Side-chain edits in a minibinder against FAD synthase

The target is FAD synthase from Methanocorpusculum labreanum: MKKIVATGTFDILHPGHIYYLEESKKLGDELWVIVAREKNVVHKPRPIVSEDQRLKMIQSLKCVDHAVLGDQTDMYKPIREIDPAVITIGFNQKWSEEKLRADLAERNICADVVRISEYTGMPFTSSTKIIDEAVRRRTK

The starting minibinder is: SEEEQKELLEELKEDVKAMKKYMKKHKKKYTEIEYKLMEENVKILEKVIKNEDHEAVESYFSQ

The two are predicted to dock like this:
Amino acid sequence: MKKIVATGTFDILHPGHIYYLEESKKLGDELWVIVAREKNVVHKPRPIVSEDQRLKMIQSLKCVDHAVLGDQTDMYKPIREIDPAVITIGFNQKWSEEKLRADLAERNICADVVRISEYTGMPFTSSTKIIDEAVRRRTK
Amino acid sequence: SEEEQKELLEELKEDVKAMKKYMKKHKKKYTEIEYKLMEENVKILEKVIKNEDHEAVESYFSQ
Repeated sequence: MKKIVATGTFDILHPGHIYYLEESKKLGDELWVIVAREKNVVHKPRPIVSEDQRLKMIQSLKCVDHAVLGDQTDMYKPIREIDPAVITIGFNQKWSEEKLRADLAERNICADVVRISEYTGMPFTSSTKIIDEAVRRRTK
Repeated sequence: SEEEQKELLEELKEDVKAMKKYMKKHKKKYTEIEYKLMEENVKILEKVIKNEDHEAVESYFSQ
């Protein structure tokens, strides 16, 4: 059984979130989603929707097999417990793939890291304003 | 600034408009529950716009 972990805040559910999770699910057999806790969303305005409601909405999605809240202090604790083959990150997440791979290796977590490309047919997601210039130039 | 807040509010109005159009065109891609949840979240954004809740507008574009 190949487990996939996807992460995110998932504030204000929209088609872009569903696309990201569906593409993540295609990489394996079982999709686990780690939903960010409100207290762990720092350096930006707090989410509009509560973490409990965000968790409930994500668990309701067809492609999601399991949804959990992130750990209050150790972001790698739920990842270690799930023991995924692949961890996905969204196009607009500011996480460096190389740094994430290094941090996982340092903690003896054997998972591939895959960044899911943005679906350019959805011009309305909040992520369209945070697109890296290089990626923006590659998309029409 | 007040000008930046006005610009972000207008951008949110355009995003909501585009989101509703996309959802209607692609309704068959989603389960009834998924579509309903997205509609409820659109209503949340519409209230943010009506109230000119700039903190929520900034939160939306920070995610």

All structures and binding outcomes described here are computational predictions, and none comes from an assay.

The first mutant, p.Glu7Leu/p.Asp15Glu, improves the modelled interface and becomes the current lead. Binder position 7 makes no lasting target contact either way, while Glu15 lies against target Phe124 as Asp15 did. Glutamate's longer reach may help, as may the greater helix propensity of both new residues, but the contacts do not settle the cause.

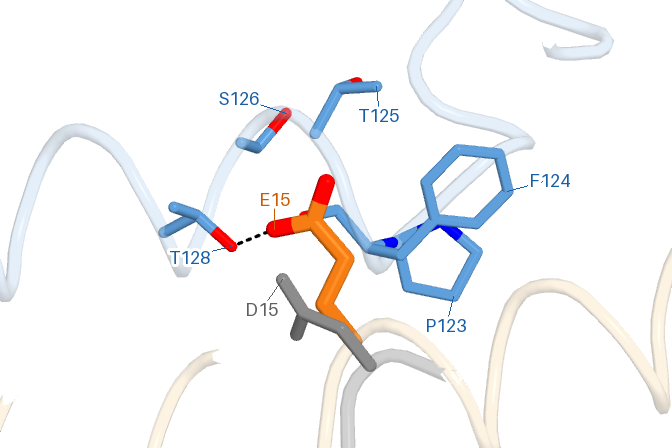
Edit p.Asp15Glu near target Phe124 and Thr125, with the old side chain gray, the new one orange and target residues blue. Only one of the repeated predictions is pictured each time, with dashes for its possible hydrogen bonds; the text goes by what most predictions agree on, which may be fewer bonds.

With p.Thr31Asp/p.Ser59Val, the modelled interface deteriorates sharply, and the binder cannot be placed reliably. In the current lead, Thr31 touches target Lys62, and Ser59 hydrogen-bonds to the backbone of target Arg46. Valine has no hydroxyl for that bond, although either edit could be responsible.

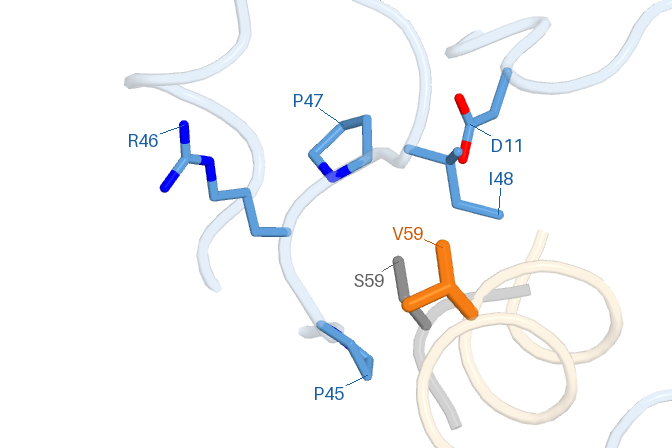
Edit p.Ser59Val beside target Pro45, Arg46 and Pro47.

Mutant p.Glu15Ser/p.Glu34Tyr also brings a large deterioration, leaving no credible binding mode. Binder Glu34 normally rests against target Ile18 and Leu61 and bonds to the Lys62 backbone. A bulky phenol may not fit there, while serine at 15 offers target Phe124 less surface.

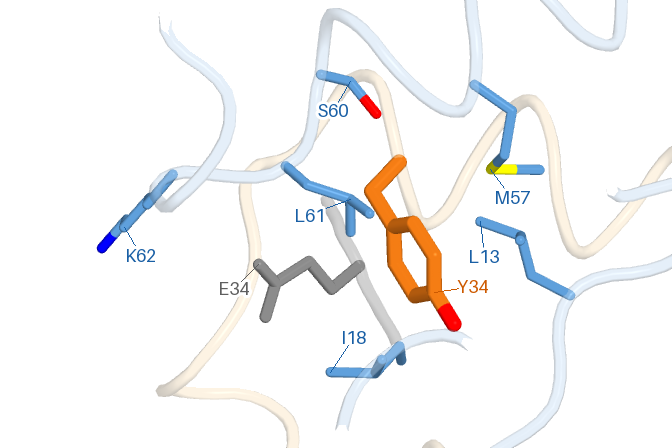
Edit p.Glu34Tyr among target Ile18, Leu61 and Lys62.

For p.Glu15Arg/p.Ile33Ser/p.Ile44Val, the modelled interface deteriorates greatly, and the binder's position becomes uncertain. The edits reverse a charge beside target Phe124 and shorten hydrophobic side chains near target Ser60 and Ile12; their effects cannot be separated.

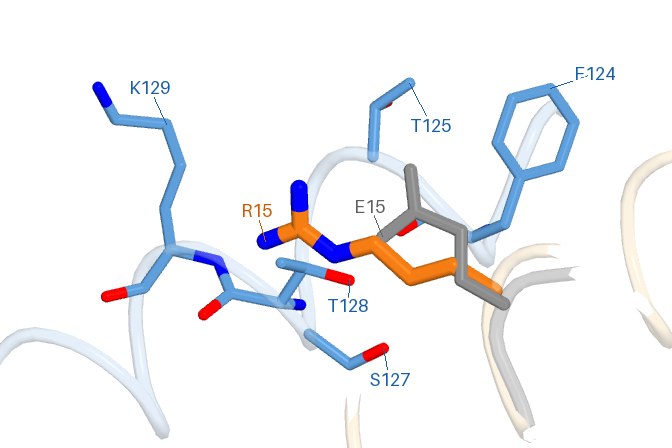
Edit p.Glu15Arg, laid onto the earlier design's pose, near target Phe124 and Lys129.

A steep deterioration follows p.Asn41Tyr/p.Ser59Ile, with no dependable pose. Binder Asn41, in the second helix, sits against target Ile12, Leu13 and Met57 and bonds to the Leu13 backbone. Tyrosine may be too large for this site, and isoleucine cannot reproduce the side-chain hydrogen bond of binder Ser59.

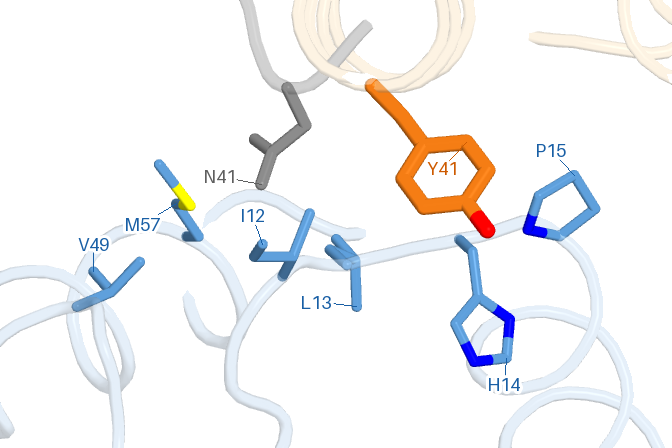
Edit p.Asn41Tyr beside target Ile12, Leu13 and Met57.

In p.Glu11Met/p.Glu15Lys/p.Ser59His, the modelled interface deteriorates severely, and the new contacts cannot be established. Binder Glu11 and Glu15 otherwise meet target Ile131 and Phe124, respectively. Losing both acids may matter, or histidine may crowd the target loop at Pro45 and Arg46.

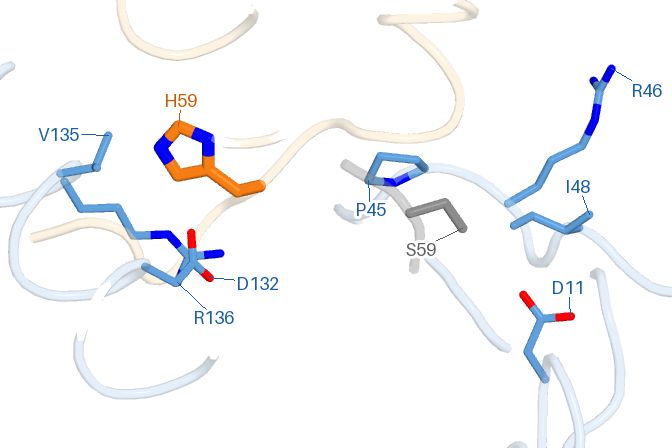
Edit p.Ser59His, superposed on the earlier design's pose, near target Pro45 and Arg46.

Mutant p.Tyr22Glu/p.Lys29Ser/p.Glu34Ser causes a major deterioration and finds no settled placement. Binder Lys29 has no persistent partner here, but Tyr22 covers target Pro15, Met122 and Phe124, a nonpolar patch probably ill suited to a carboxylate. Serine at 34 may also fall short of the target Lys62 backbone.

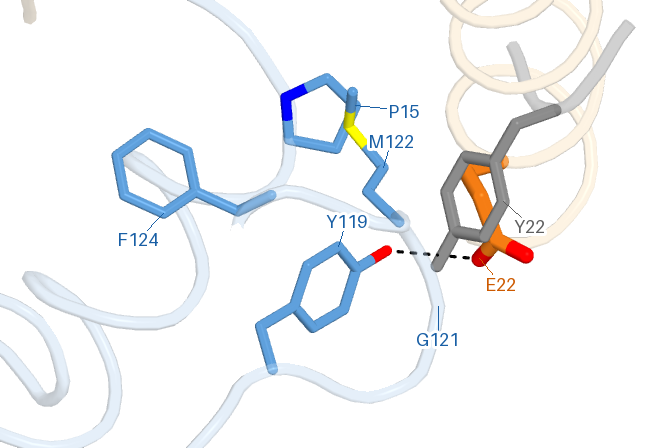
Edit p.Tyr22Glu near target Pro15, Met122 and Phe124.

With p.Met19Leu/p.Val42Ile/p.Val57Ile, the modelled interface improves, and this mutant becomes the current lead. Where binder Met19 touched target His14, Leu19 meets Pro15, Met122 and Phe124, a plausible match for a branched hydrocarbon. Binder Glu3, Leu8 and Glu11 gain contacts with target Ala134, Ile130 and Thr125, respectively, while binder Tyr22 leaves Phe124 and Met23 leaves Pro15. Neither new isoleucine steadily touches the target, but they may contribute through the binder's fold.

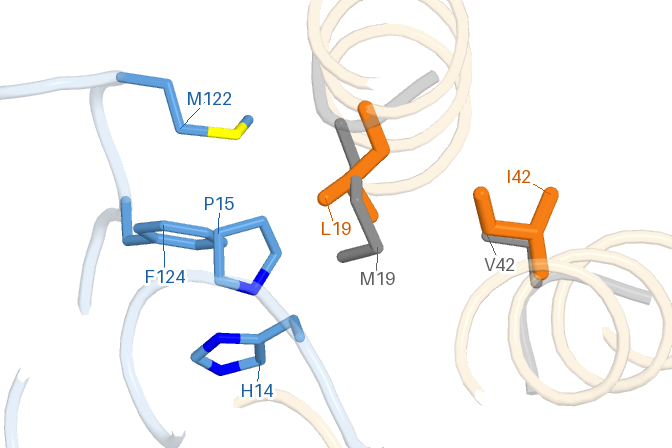
Edits p.Met19Leu/p.Val42Ile, with target His14, Pro15, Met122 and Phe124.

On adding p.Tyr22Ile/p.Ile33His/p.Ser59Met, the modelled interface deteriorates markedly. Binder Ile22 keeps only target Met122, losing Pro15, Gly121 and a hydrogen bond to Tyr119. Met59 trades the bond to target Arg46 for contact with Pro45 and Pro47, and the binder's amino terminus loses its hold on Ala134 and Arg138. New interactions, including a His33 hydrogen bond to target Ser60 and a Lys29 salt bridge to target Glu22, apparently do not compensate.

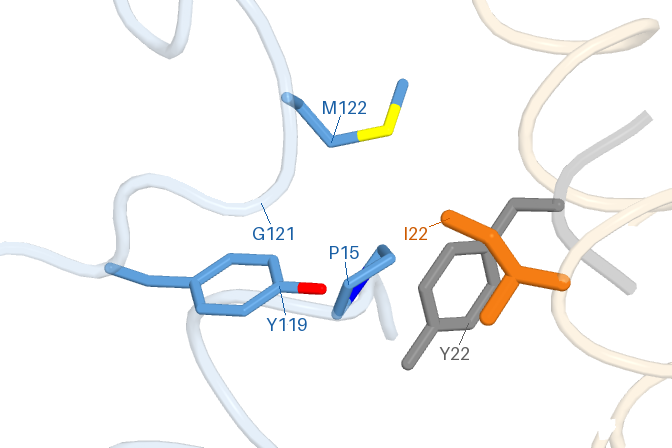
Edit p.Tyr22Ile near target Pro15, Tyr119 and Met122.

Mutant p.Glu2Gln/p.Glu34Asp/p.Glu55Arg gives a large deterioration and no trustworthy pose. Of these binder positions, only 34 consistently touches the target. Aspartate keeps the charge but is one methylene shorter, suggesting that reach to the target Lys62 backbone matters, though the other two edits alter overall charge.

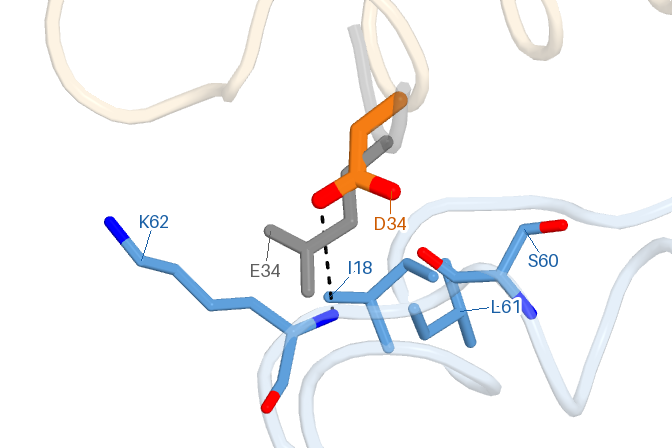
Edit p.Glu34Asp beside target Leu61 and Lys62.

The pair p.Ser1Gly/p.Asn41Met improves the modelled interface and is carried into the current lead. Binder Met41 gives up the hydrogen bond to target Leu13 but still lies against Ile12 and Leu13, and adds Met57. Gly1 only grazes target Arg138, to which serine bonded. Flexible nonpolar packing at 41 may outweigh both lost bonds, although neither edit is tested alone.

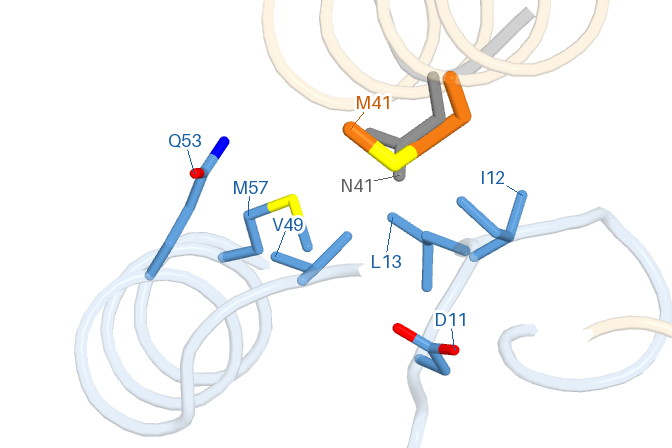
Edit p.Asn41Met among target Ile12, Leu13 and Met57.

Under p.Leu19Asp/p.Tyr22Phe/p.Lys25Glu, the modelled interface deteriorates strongly, and the binder shifts. Asp19 retains only target Phe124, Phe22 cannot hydrogen-bond to target Tyr119, and binder position 25 still has no regular partner. Placing a charge against a nonpolar patch is one likely cost.

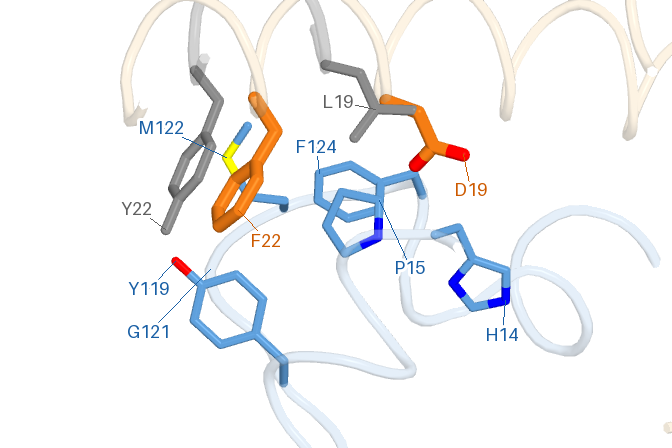
Edits p.Leu19Asp/p.Tyr22Phe near target Pro15, Tyr119 and Phe124.

A pronounced deterioration likewise accompanies p.Leu7Ile/p.Glu15Gly/p.Ser62Pro. The binder moves: position 7 loses target Glu133 and Ala134, position 15 loses Phe124, and Pro62 meets target Val135. Glycine and proline both tend to destabilize helices, which could underlie the displacement.

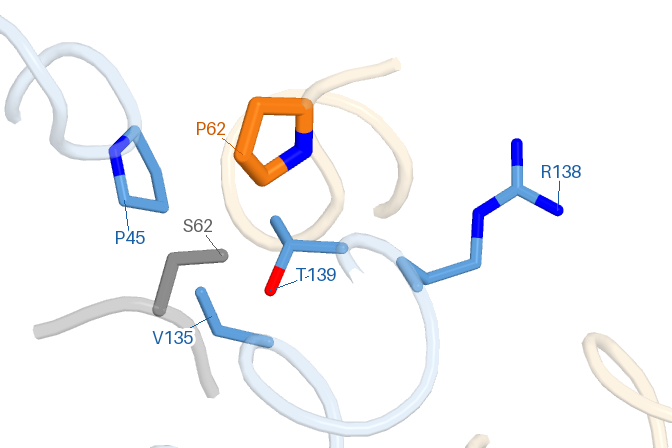
Edit p.Ser62Pro near target Pro45 and Val135, with the old binder laid onto the new pose.

With p.Leu19Tyr/p.Tyr30Gln, the modelled interface deteriorates drastically, and no convincing complex emerges. Tyrosine may overfill the space that binder Leu19 occupies, while glutamine removes the aromatic ring that the binder's loop sets against target Ile18.

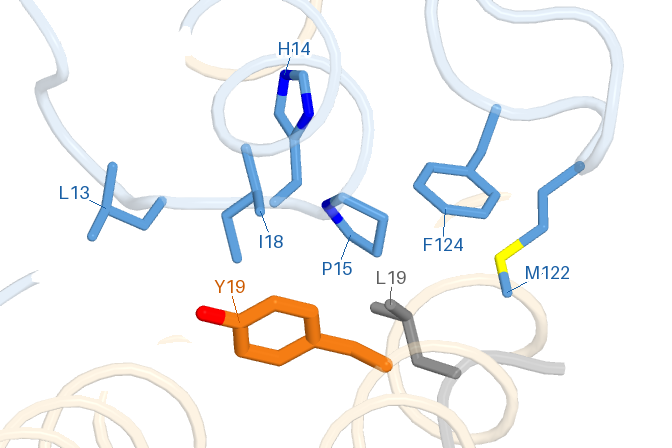
Edit p.Leu19Tyr among target Pro15, Met122 and Phe124.

For p.Glu4Met/p.Glu11Leu/p.Tyr60Trp, the modelled interface deteriorates, though less steeply. Binder Trp60 extends its contacts from target Ile12 to include His14 and Phe124. However, Leu11 loses the hydrogen bond to target Thr125, Met4 loses target Ile131, and binder Phe61 no longer leans on target Ser127. These losses may outweigh any benefit of the larger ring.

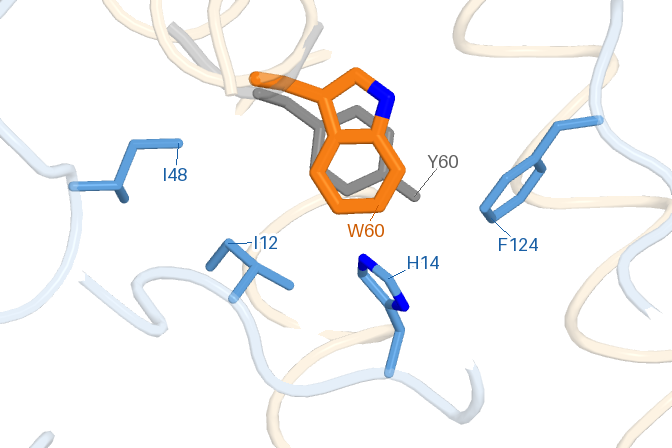
Edit p.Tyr60Trp beside target Ile12, His14 and Phe124.

Mutant p.Glu15Tyr/p.Tyr22Phe makes the modelled interface deteriorate substantially. Binder position 15 switches from target Phe124 to Met122, and binder Glu3 and Glu4 lose target Ala134. Phe22 preserves the ring contacts but lacks the hydroxyl for bonding to target Tyr119, so either edit might account for the result.

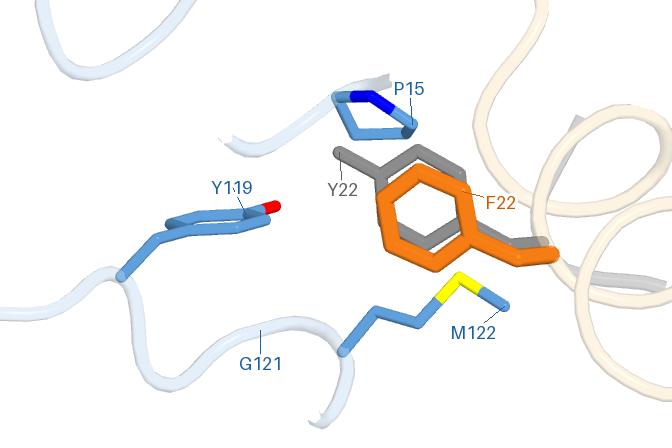
Edit p.Tyr22Phe near target Tyr119, Gly121 and Met122.

With p.Glu4Trp/p.Tyr22Trp, the modelled interface deteriorates. Binder Trp22 reaches target Pro123 and bonds to the Gly121 backbone instead of Tyr119, while Trp4 exchanges target Ile131 for Arg138. Along the binder's first helix, Leu8 and Glu11 gain contacts as Glu3 and Leu7 lose theirs. The added bulk seems to rearrange the fit without bettering it.

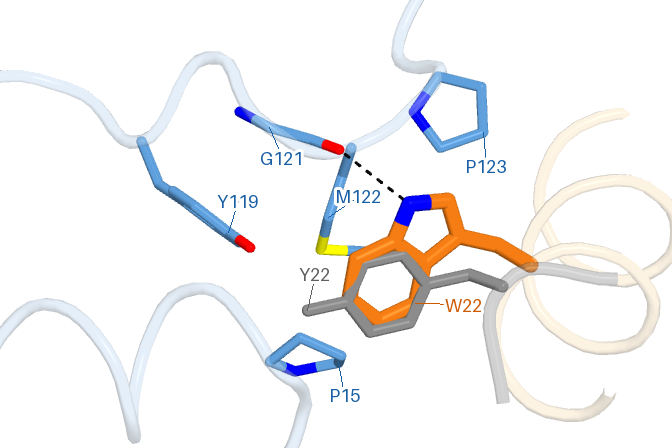
Edit p.Tyr22Trp near target Tyr119, Gly121 and Pro123.

Mutant p.Tyr22Asn/p.Met41Val produces a severe deterioration, with the binder's placement unresolved. Both side chains shrink: asparagine probably cannot cover target Pro15 and Met122, and valine may not span the space between target Ile12, Leu13 and Met57.

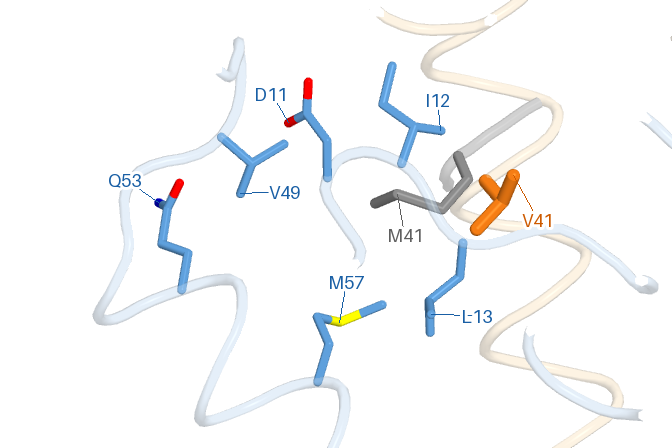
Edit p.Met41Val beside target Ile12, Leu13 and Met57.

The best design overall carries p.Ser1Gly/p.Glu7Leu/p.Asp15Glu/p.Met19Leu/p.Asn41Met/p.Val42Ile/p.Val57Ile, and its confidently modelled interface is greatly improved over the start. Its sequence is: GEEEQKLLLEELKEEVKALKKYMKKHKKKYTEIEYKLMEEMIKILEKVIKNEDHEAIESYFSQ

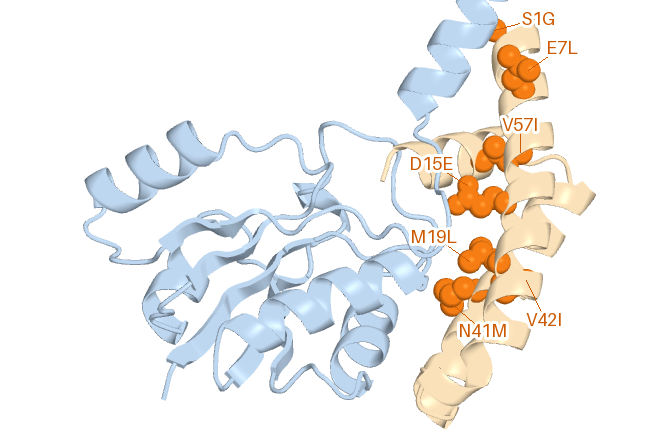
The final complex, with the target pale blue, the binder pale orange and side chains that differ from the start as orange spheres.

Against this target, the predictions favor a nonpolar center with closely matched side-chain sizes. Binder Leu37, Met38, Met41 and Leu45 cover the surface around target Ile12, Leu13 and Met57, where position 41 appears to need a long, flexible chain. Leu19 suits target Pro15, Met122 and Phe124, and Tyr22 supplies both a ring and a hydrogen bond to target Tyr119. Around this center, the predictions favor glutamate at binder positions 11, 15 and 34, reaching target Thr125, Phe124 and the Lys62 backbone, respectively, and a small hydroxyl side chain at 59 for the target Arg46 backbone.

They disfavor charge at binder positions 19 and 22, aromatic bulk at 19, 34 and 41, shorter side chains at 22 and 34, larger ones at 59, and glycine or proline within the contacting helices. Because every mutant combines edits, these preferences remain inferences, and an added contact alone is no assurance of better predicted binding.